Scientist: How does the starting minibinder sit on its target, the bacterial Activator of Hsp90 ATPase homologue 1/2-like C-terminal domain-containing protein?

Target: MNDQWKSFTKKIAIKAPMQKIYDAWTTQEGLESWFLRSAGATKKDGSKRPADEHYEPGDMFYWMWYGYPDSVYEEREVLELNGKDYFRFMFTDQCDVEVKLSQINDEHVMVELSQHNIPIEEDPKKNLYVGCGEGWLFYMTNLKSILEGGIDLRNKDESLKGVFNA

Starting design: MSRLKPKRVFIIEGFDLDTGEYITLDVYRPAGSHLTFFELERLAEDRLGPANVITVPREEEVWADEDLDN

Co-folded model of the target and the binder:
């Protein structure tokens, strides 16, 4: 068994306050600004999480990306978060994802994303280690672009076919 | 014995960018279902290869064989 394919870690440094990065990962509005077309969630009691509130453990999120219709989405559970520097959630194919924030210097925060429990695939082109690794790197780079005053790198133009929508 | 049940079909057209192969594929799920993003990507990769383009899936509610599954 080759355990090195079962998890990966991606790191990026962002020049922004830690709380701003935390909010970008843990609120519907935040996630929609860099990652998702729609990041709505329901609380344990079935009621809707307001878009400007942080997720809470036990929320079910319904994540939709640009380039896909409302009938294509991930429905997963928020596992853990602490209001400051840690977020953990269920993702695809039994994978869980952790996001850790740490202050590097006065201006920069390290965003460390790890994905775990990645299924071993015989065909490496189907391996989520590769596909999710590329996807997370693109979107984390977009987060850096947006928070550092750059542009949104996502393609939102439905007339452009056959291009990378990441 | 097969029985007809309410199902949702996702109707997708796709193109292999490396070979030029073109397919239409129908993906059946229980009525009212969604696809996950990763299911859709896996289906496209399995049928067309890693360099592919697909249409935005269209869906319809139909009566179909209860065992019908992509």
């Amino acid at each position: 068994m080759n355990d090195q394919w079962k998890s990966f870690t991606k790191k990026i440094a962002i020049k922004a306050p830690m709380q701003k990065i935390y909010d970008a990962w843990t609120t519907q509005e935040g996630l929609e600004s860099w990652f998702l077309r729609s990041a709505g969630a329901t609380k344990k009691d079935g009621s809707k999480r307001p878009a400007d509130e942080h997720y809470e453990p036990g929320d079910m999120f319904y994540w939709m990306w640009y380039g896909y219709p409302d009938s294509v989405y991930e429905e997963r559970e928020v596992l853990e978060l602490n209001g400051k520097d840690y977020f953990r959630f269920m993702f695809t194919d039994q994978c869980d994802v952790e996001v850790k924030l740490s202050q590097i210097n006065d201006e920069h925060v390290m965003v460390e994303l790890s994905q775990h429990n990645i299924p071993i695939e015989e065909d490496p082109k189907k391996n989520l280690y590769v596909g999710c690794g590329e996807g997370w790197l693109f979107y984390m780079t977009n987060l850096k672009s947006i928070l550092e005053g750059g542009i949104d790198l996502r393609n939102k133009d439905e007339s452009l076919k056959g291009v990378f929508n990441a | 014995m097969s029985r007809l049940k309410p199902k949702r079909v996702f109707i997708i057209e796709g193109f292999d960018l490396d070979t030029g192969e073109y397919i239409t594929l129908d993906v059946y799920r229980p009525a009212g279902s969604h696809l996950t993003f990763f299911e859709l990507e896996r289906l496209a990769e399995d049928r067309l290869g890693p360099a592919n383009v697909i249409t935005v899936p269209r869906e319809e509610e139909v009566w179909a064989d209860e065992d019908l599954d992509n």

Colleague: Every structure and effect here is predicted; none is measured. Binder loop residue L35 pairs backbones with target S71 and Y73. On the binder's helix, F37 meets target W65 and Y68, F38 reaches target L128 and C132, and R42 and D46 form salt bridges with target D93 and K126. The binder's third strand runs past target P69 and G162.

Scientist: On that strand, V56 grazes target G67. What does V56->A do to complex formation?

Colleague: Complex formation is predicted to be favoured, making this the running best. A56 rests against G67, perhaps because a smaller side chain lets the strand settle closer.

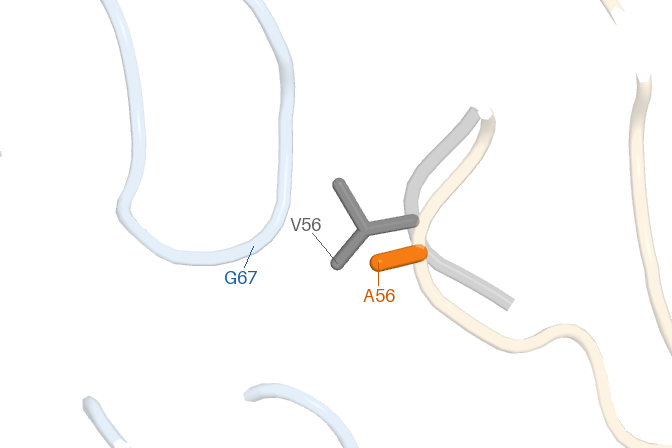
V56->A beside target G67, old binder overlaid on the new pose, with the old side chain gray, the new orange and target residues blue. These views use one predicted model apiece and draw its polar contacts as dashes; the discussion ignores those that don't recur across predictions.

Scientist: Helix residue E45 and strand residue I54 skim target K125 and V163, respectively. Does E45->H/I54->V impair binding?

Colleague: No, predicted binding is about the same, and neither swap is kept. H45 hydrogen-bonds to K125's backbone, without evident benefit.

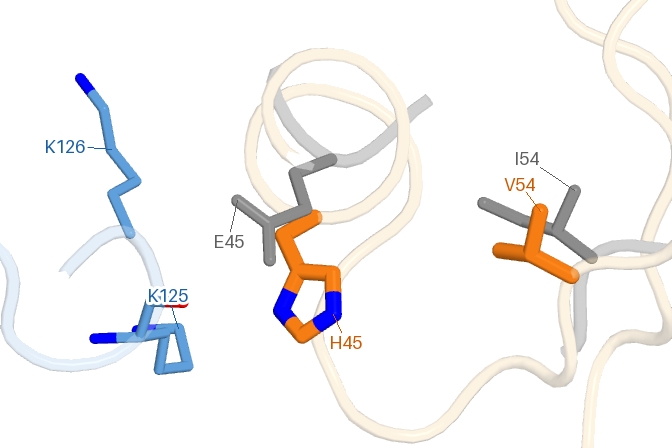
E45->H/I54->V with target K125 and K126.

Scientist: First-strand R8 touches target S71, R42 pairs with target D93, and A56 meets target G67. Should I expect R8->K/R42->E/A56->P to boost binding?

Colleague: No, expect a decline. No reliable pose emerges. Glutamate may repel D93, and proline may distort the strand.

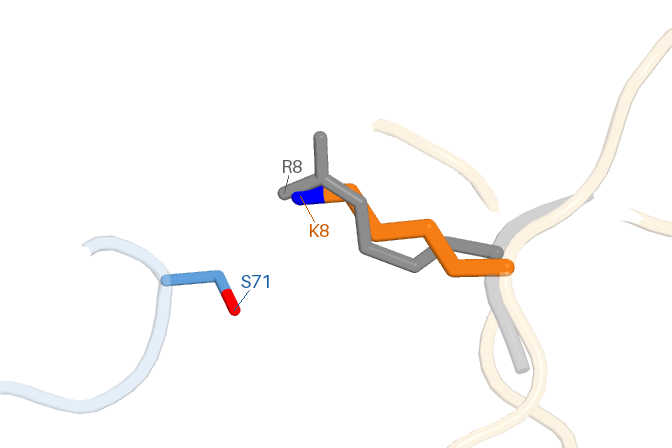
R8->K near target S71, overlaid on the earlier pose.

Scientist: F37 contacts target W65, Y68 and E74, E45 skims target K125, and strand residue P57 meets target Y68 and P69. Would F37->I/E45->H/P57->V be a step backward?

Colleague: No, a large predicted step forward, and the new running best. I37 retains W65 and Y68, V57 retains both neighbours, and H45 hydrogen-bonds to target D123 while lying against K125 and K126. Valine may regularize the strand, where T55 now pairs backbones with target G162, but no swap earns sole credit.

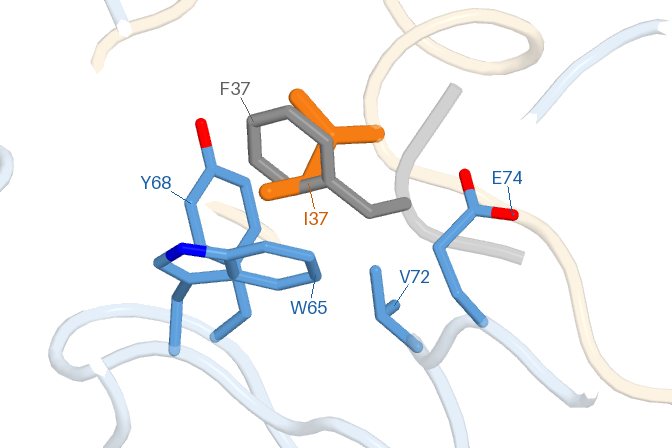
F37->I among target W65, Y68, V72 and E74.

Scientist: H45 and V57 hold those contacts, and loop residue A51 brushes target K125. Does H45->L/A51->W/V57->M compromise binding relative to the running best?

Colleague: Yes, it is predicted to. M57 adds target F164, but W51 finds no stable partner and L45 cannot hydrogen-bond to target D123, a possible cause.

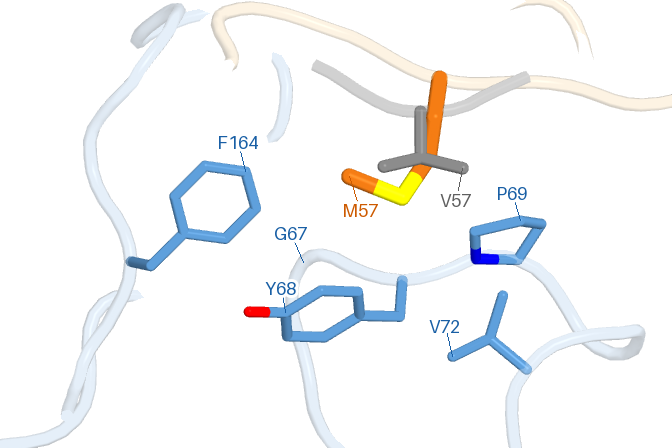
V57->M with target Y68, P69 and F164.

Scientist: Loop residue T36 leans on target E74. Is T36->V likely to strengthen binding?

Colleague: No, weaker binding is predicted. Valine also touches E74, so the contacts don't explain it; threonine's hydroxyl may better suit this polar spot.

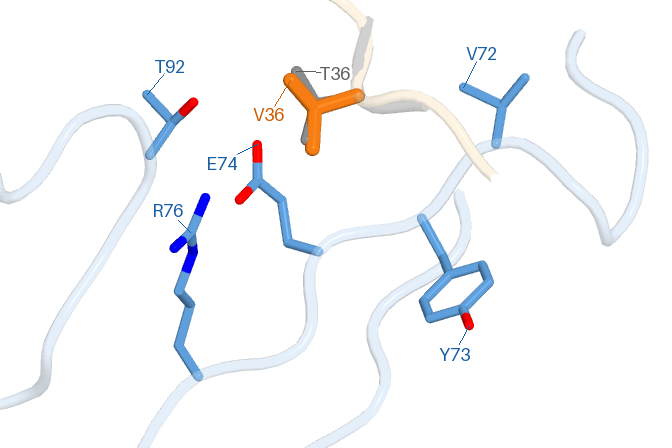
T36->V near target Y73, E74 and R76.

Scientist: H45 bonds to target D123, and V57 meets target Y68 and P69. How does H45->K/V57->I affect complex formation?

Colleague: It is predicted to be strongly disfavoured. I57 adds target F164, while K45 trades D123 for target K125's backbone. Lysine may sit poorly beside the target's own lysines.

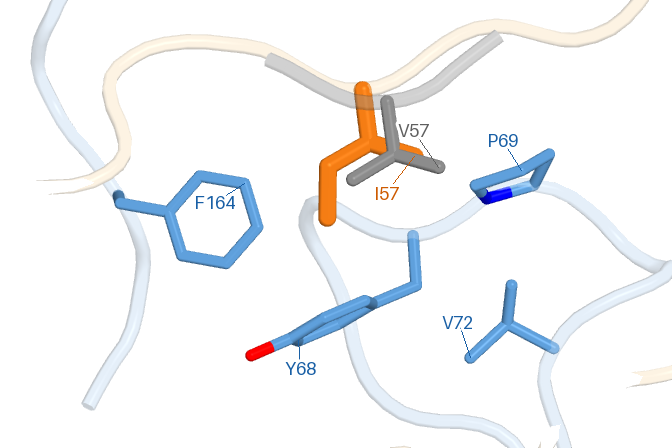
V57->I with target Y68, P69 and F164.

Scientist: L35 pairs with target S71 and Y73, and strand residue E59 touches target P69 and S71. Does L35->R/E59->V impair binding?

Colleague: Yes, predicted binding is severely impaired. This candidate has no dependable pose, so contacts cannot say why.

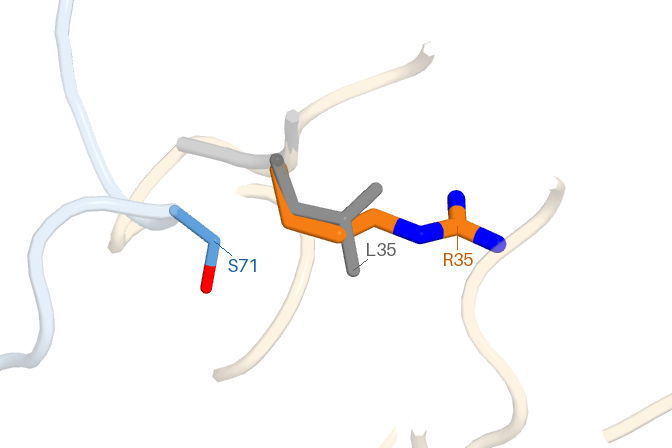
L35->R beside target S71.

Scientist: I54 now rests on target F164. Should I expect a boost from I54->V alone?

Colleague: No, expect essentially no change, and I54 stays. Valine still reaches F164, suggesting the extra methyl group is dispensable.

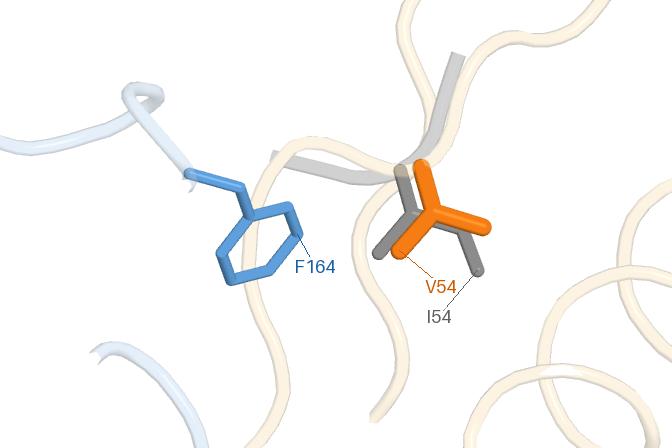
I54->V beside target F164.

Scientist: With L35 bonded to target S71 and Y73, and H45 to target D123, would L35->R/H45->A be a step backward?

Colleague: Yes, predicted binding worsens sharply. R35 keeps the backbone pairing, but A45 loses D123 and binder H34 loses its hydrogen bond to Y73. Either swap could be responsible.

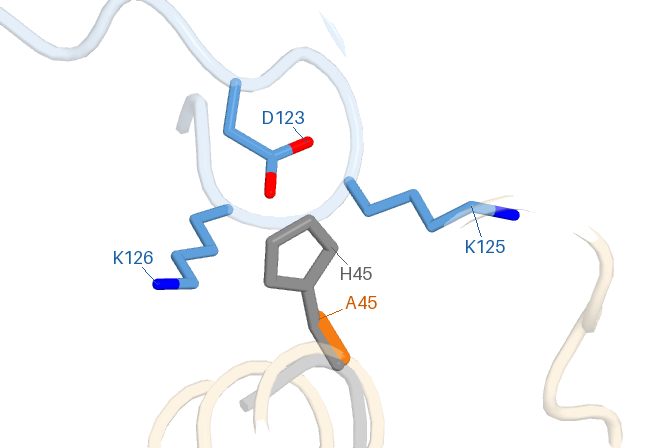
H45->A with target D123, K125 and K126.

Scientist: Loop residue H34 bonds to target Y73, I37 meets target W65 and Y68, and V57 meets target Y68 and P69. Does H34->F/I37->M/V57->M compromise binding?

Colleague: Yes, heavily, according to the predictions. F34 spreads onto target D70 and S71 but loses the hydrogen bond, M37 keeps its partners, and M57 exchanges Y68 for target V72. Flexible methionines may fit less snugly than branched residues.

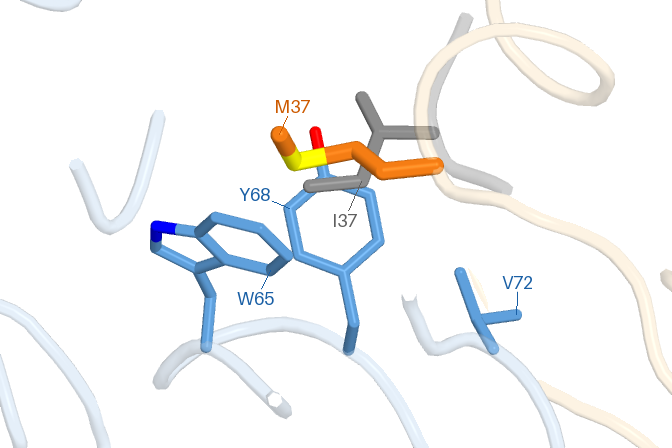
I37->M with target W65, Y68 and V72.

Scientist: A51 only brushes target K125. Is A51->Y likely to strengthen binding?

Colleague: No, it is predicted to be neutral and isn't kept. Tyrosine hardly reaches K125 either, suggesting a peripheral position.

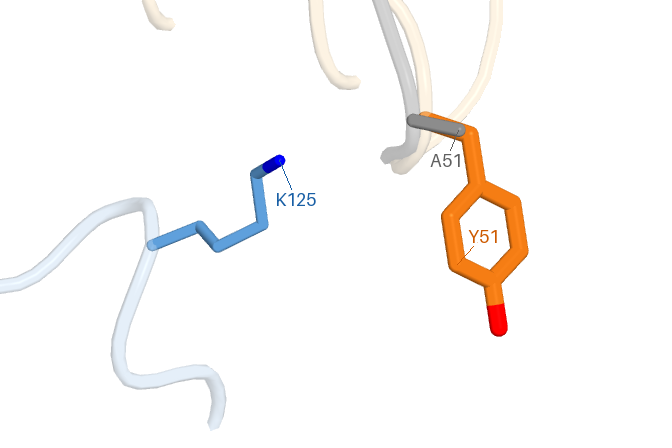
A51->Y near target K125.

Scientist: T55 pairs backbones with target G162. What does T55->Y do to complex formation?

Colleague: It is predicted to be disfavoured. Y55 lies against target K161 and G162 but loses the backbone bond, perhaps because its bulky ring displaces the strand.

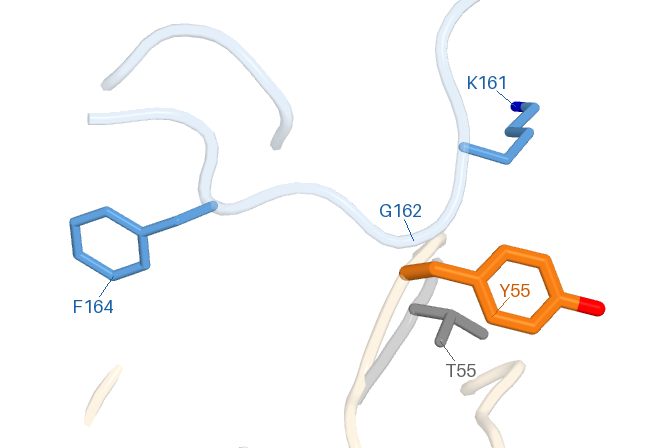
T55->Y with target K161, G162 and F164.

Scientist: Helix residue E41 has no lasting contact, while E59 touches target P69 and S71. Does E41->K/E59->V impair binding?

Colleague: No, predicted binding improves, and this becomes the running best. K41 skims target Y68 and A166, V59 keeps both neighbours, and binder R8 gains a hydrogen bond to S71. Shedding negative charge or placing a nonpolar group beside P69 may help.

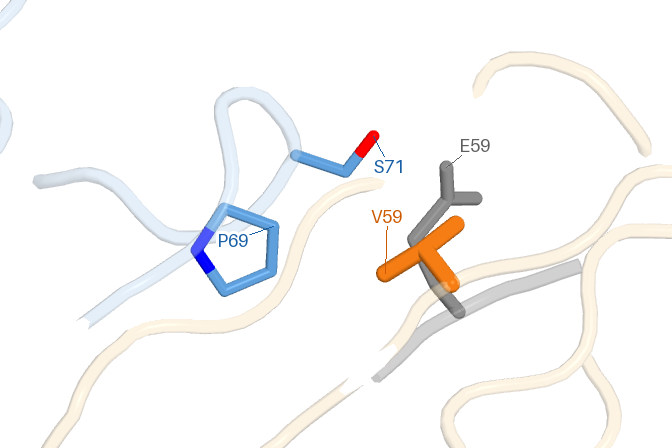
E59->V with target P69 and S71.

Scientist: Loop residue S33 grazes target S71, H34 touches target Y73, and F38 nestles among target T92, L128 and C132. Should I expect a boost from S33->W/H34->L/F38->Y?

Colleague: No, expect a steep decline. W33 remains marginal, L34 adds S71, and Y38 adds target F91. The contacts give no clear cause, though burying tyrosine's hydroxyl could be costly.

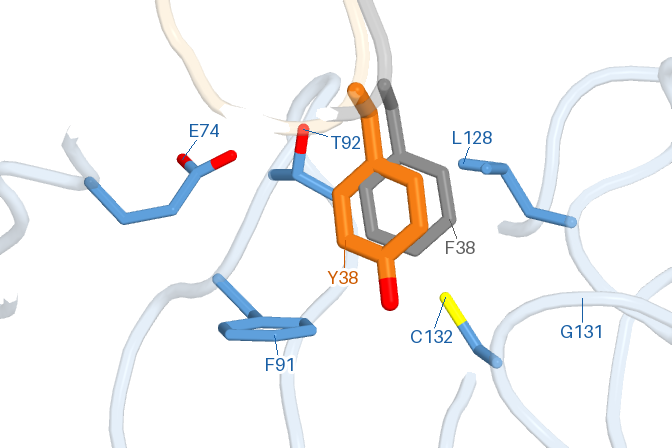
F38->Y among target F91, T92, L128 and C132.

Scientist: K41 skims target Y68 and A166, H45 bonds to target D123, and T55 to target G162. Would K41->M/H45->G/T55->H be a step backward?

Colleague: Yes, modelled binding worsens. H55 keeps the backbone bond, but M41 and G45 hold no steady contacts. Glycine may also loosen the helix.

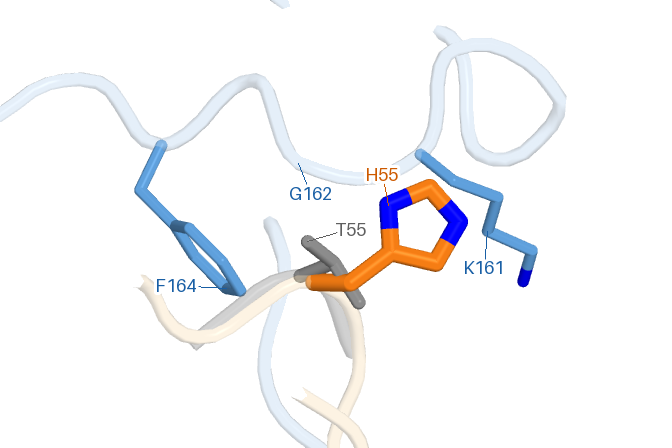
T55->H with target K161, G162 and F164.

Scientist: R42 pairs with target D93, and H45 with target D123. Does R42->P/H45->E compromise binding relative to the running best?

Colleague: Yes, a large loss is predicted. Both interactions vanish, and E45 only grazes target K125 and K126. Proline probably strains the helix, and glutamate may repel D123.

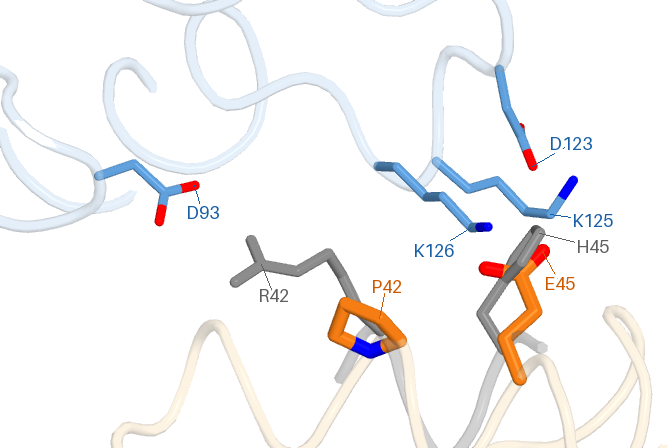
R42->P/H45->E with target D93, D123, K125 and K126.

Scientist: Which candidate is best overall?

Colleague: The one carrying F37->I/E41->K/E45->H/V56->A/P57->V/E59->V, predicted to bind far better than the start.

Final design: MSRLKPKRVFIIEGFDLDTGEYITLDVYRPAGSHLTIFELKRLAHDRLGPANVITAVRVEEVWADEDLDN

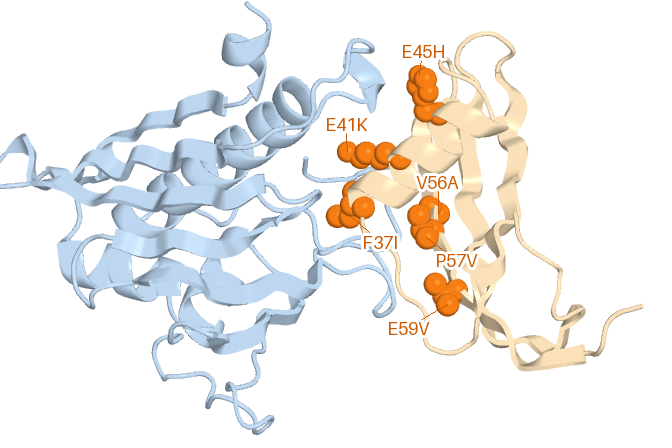
The final complex, target pale blue and binder pale orange, with side chains that differ from the start as orange spheres.

Scientist: What does this target want from a binder?

Colleague: The predictions favour a nonpolar core: I37 against target W65 and Y68, F38 against target L128 and C132, and compact valines at 57 and 59 beside target P69. Backbone pairing at binder L35 and T55 anchors it, while binder R42, H45 and D46 offer polar partners to target D93, D123 and K126.

Single swaps favour small alanine at binder position 56 and threonine at 36 and 55, while 51 and 54 show some tolerance. The other preferences are less certain, resting on contacts or combined swaps. Every candidate replacing H45 fares worse, for example, yet introducing it alongside I54->V changes little.

The predictions argue against valine at 36 and tyrosine at 55 and, more tentatively, against arginine at 35, methionine at 57, and giving up H34, F38 or the R42 salt bridge.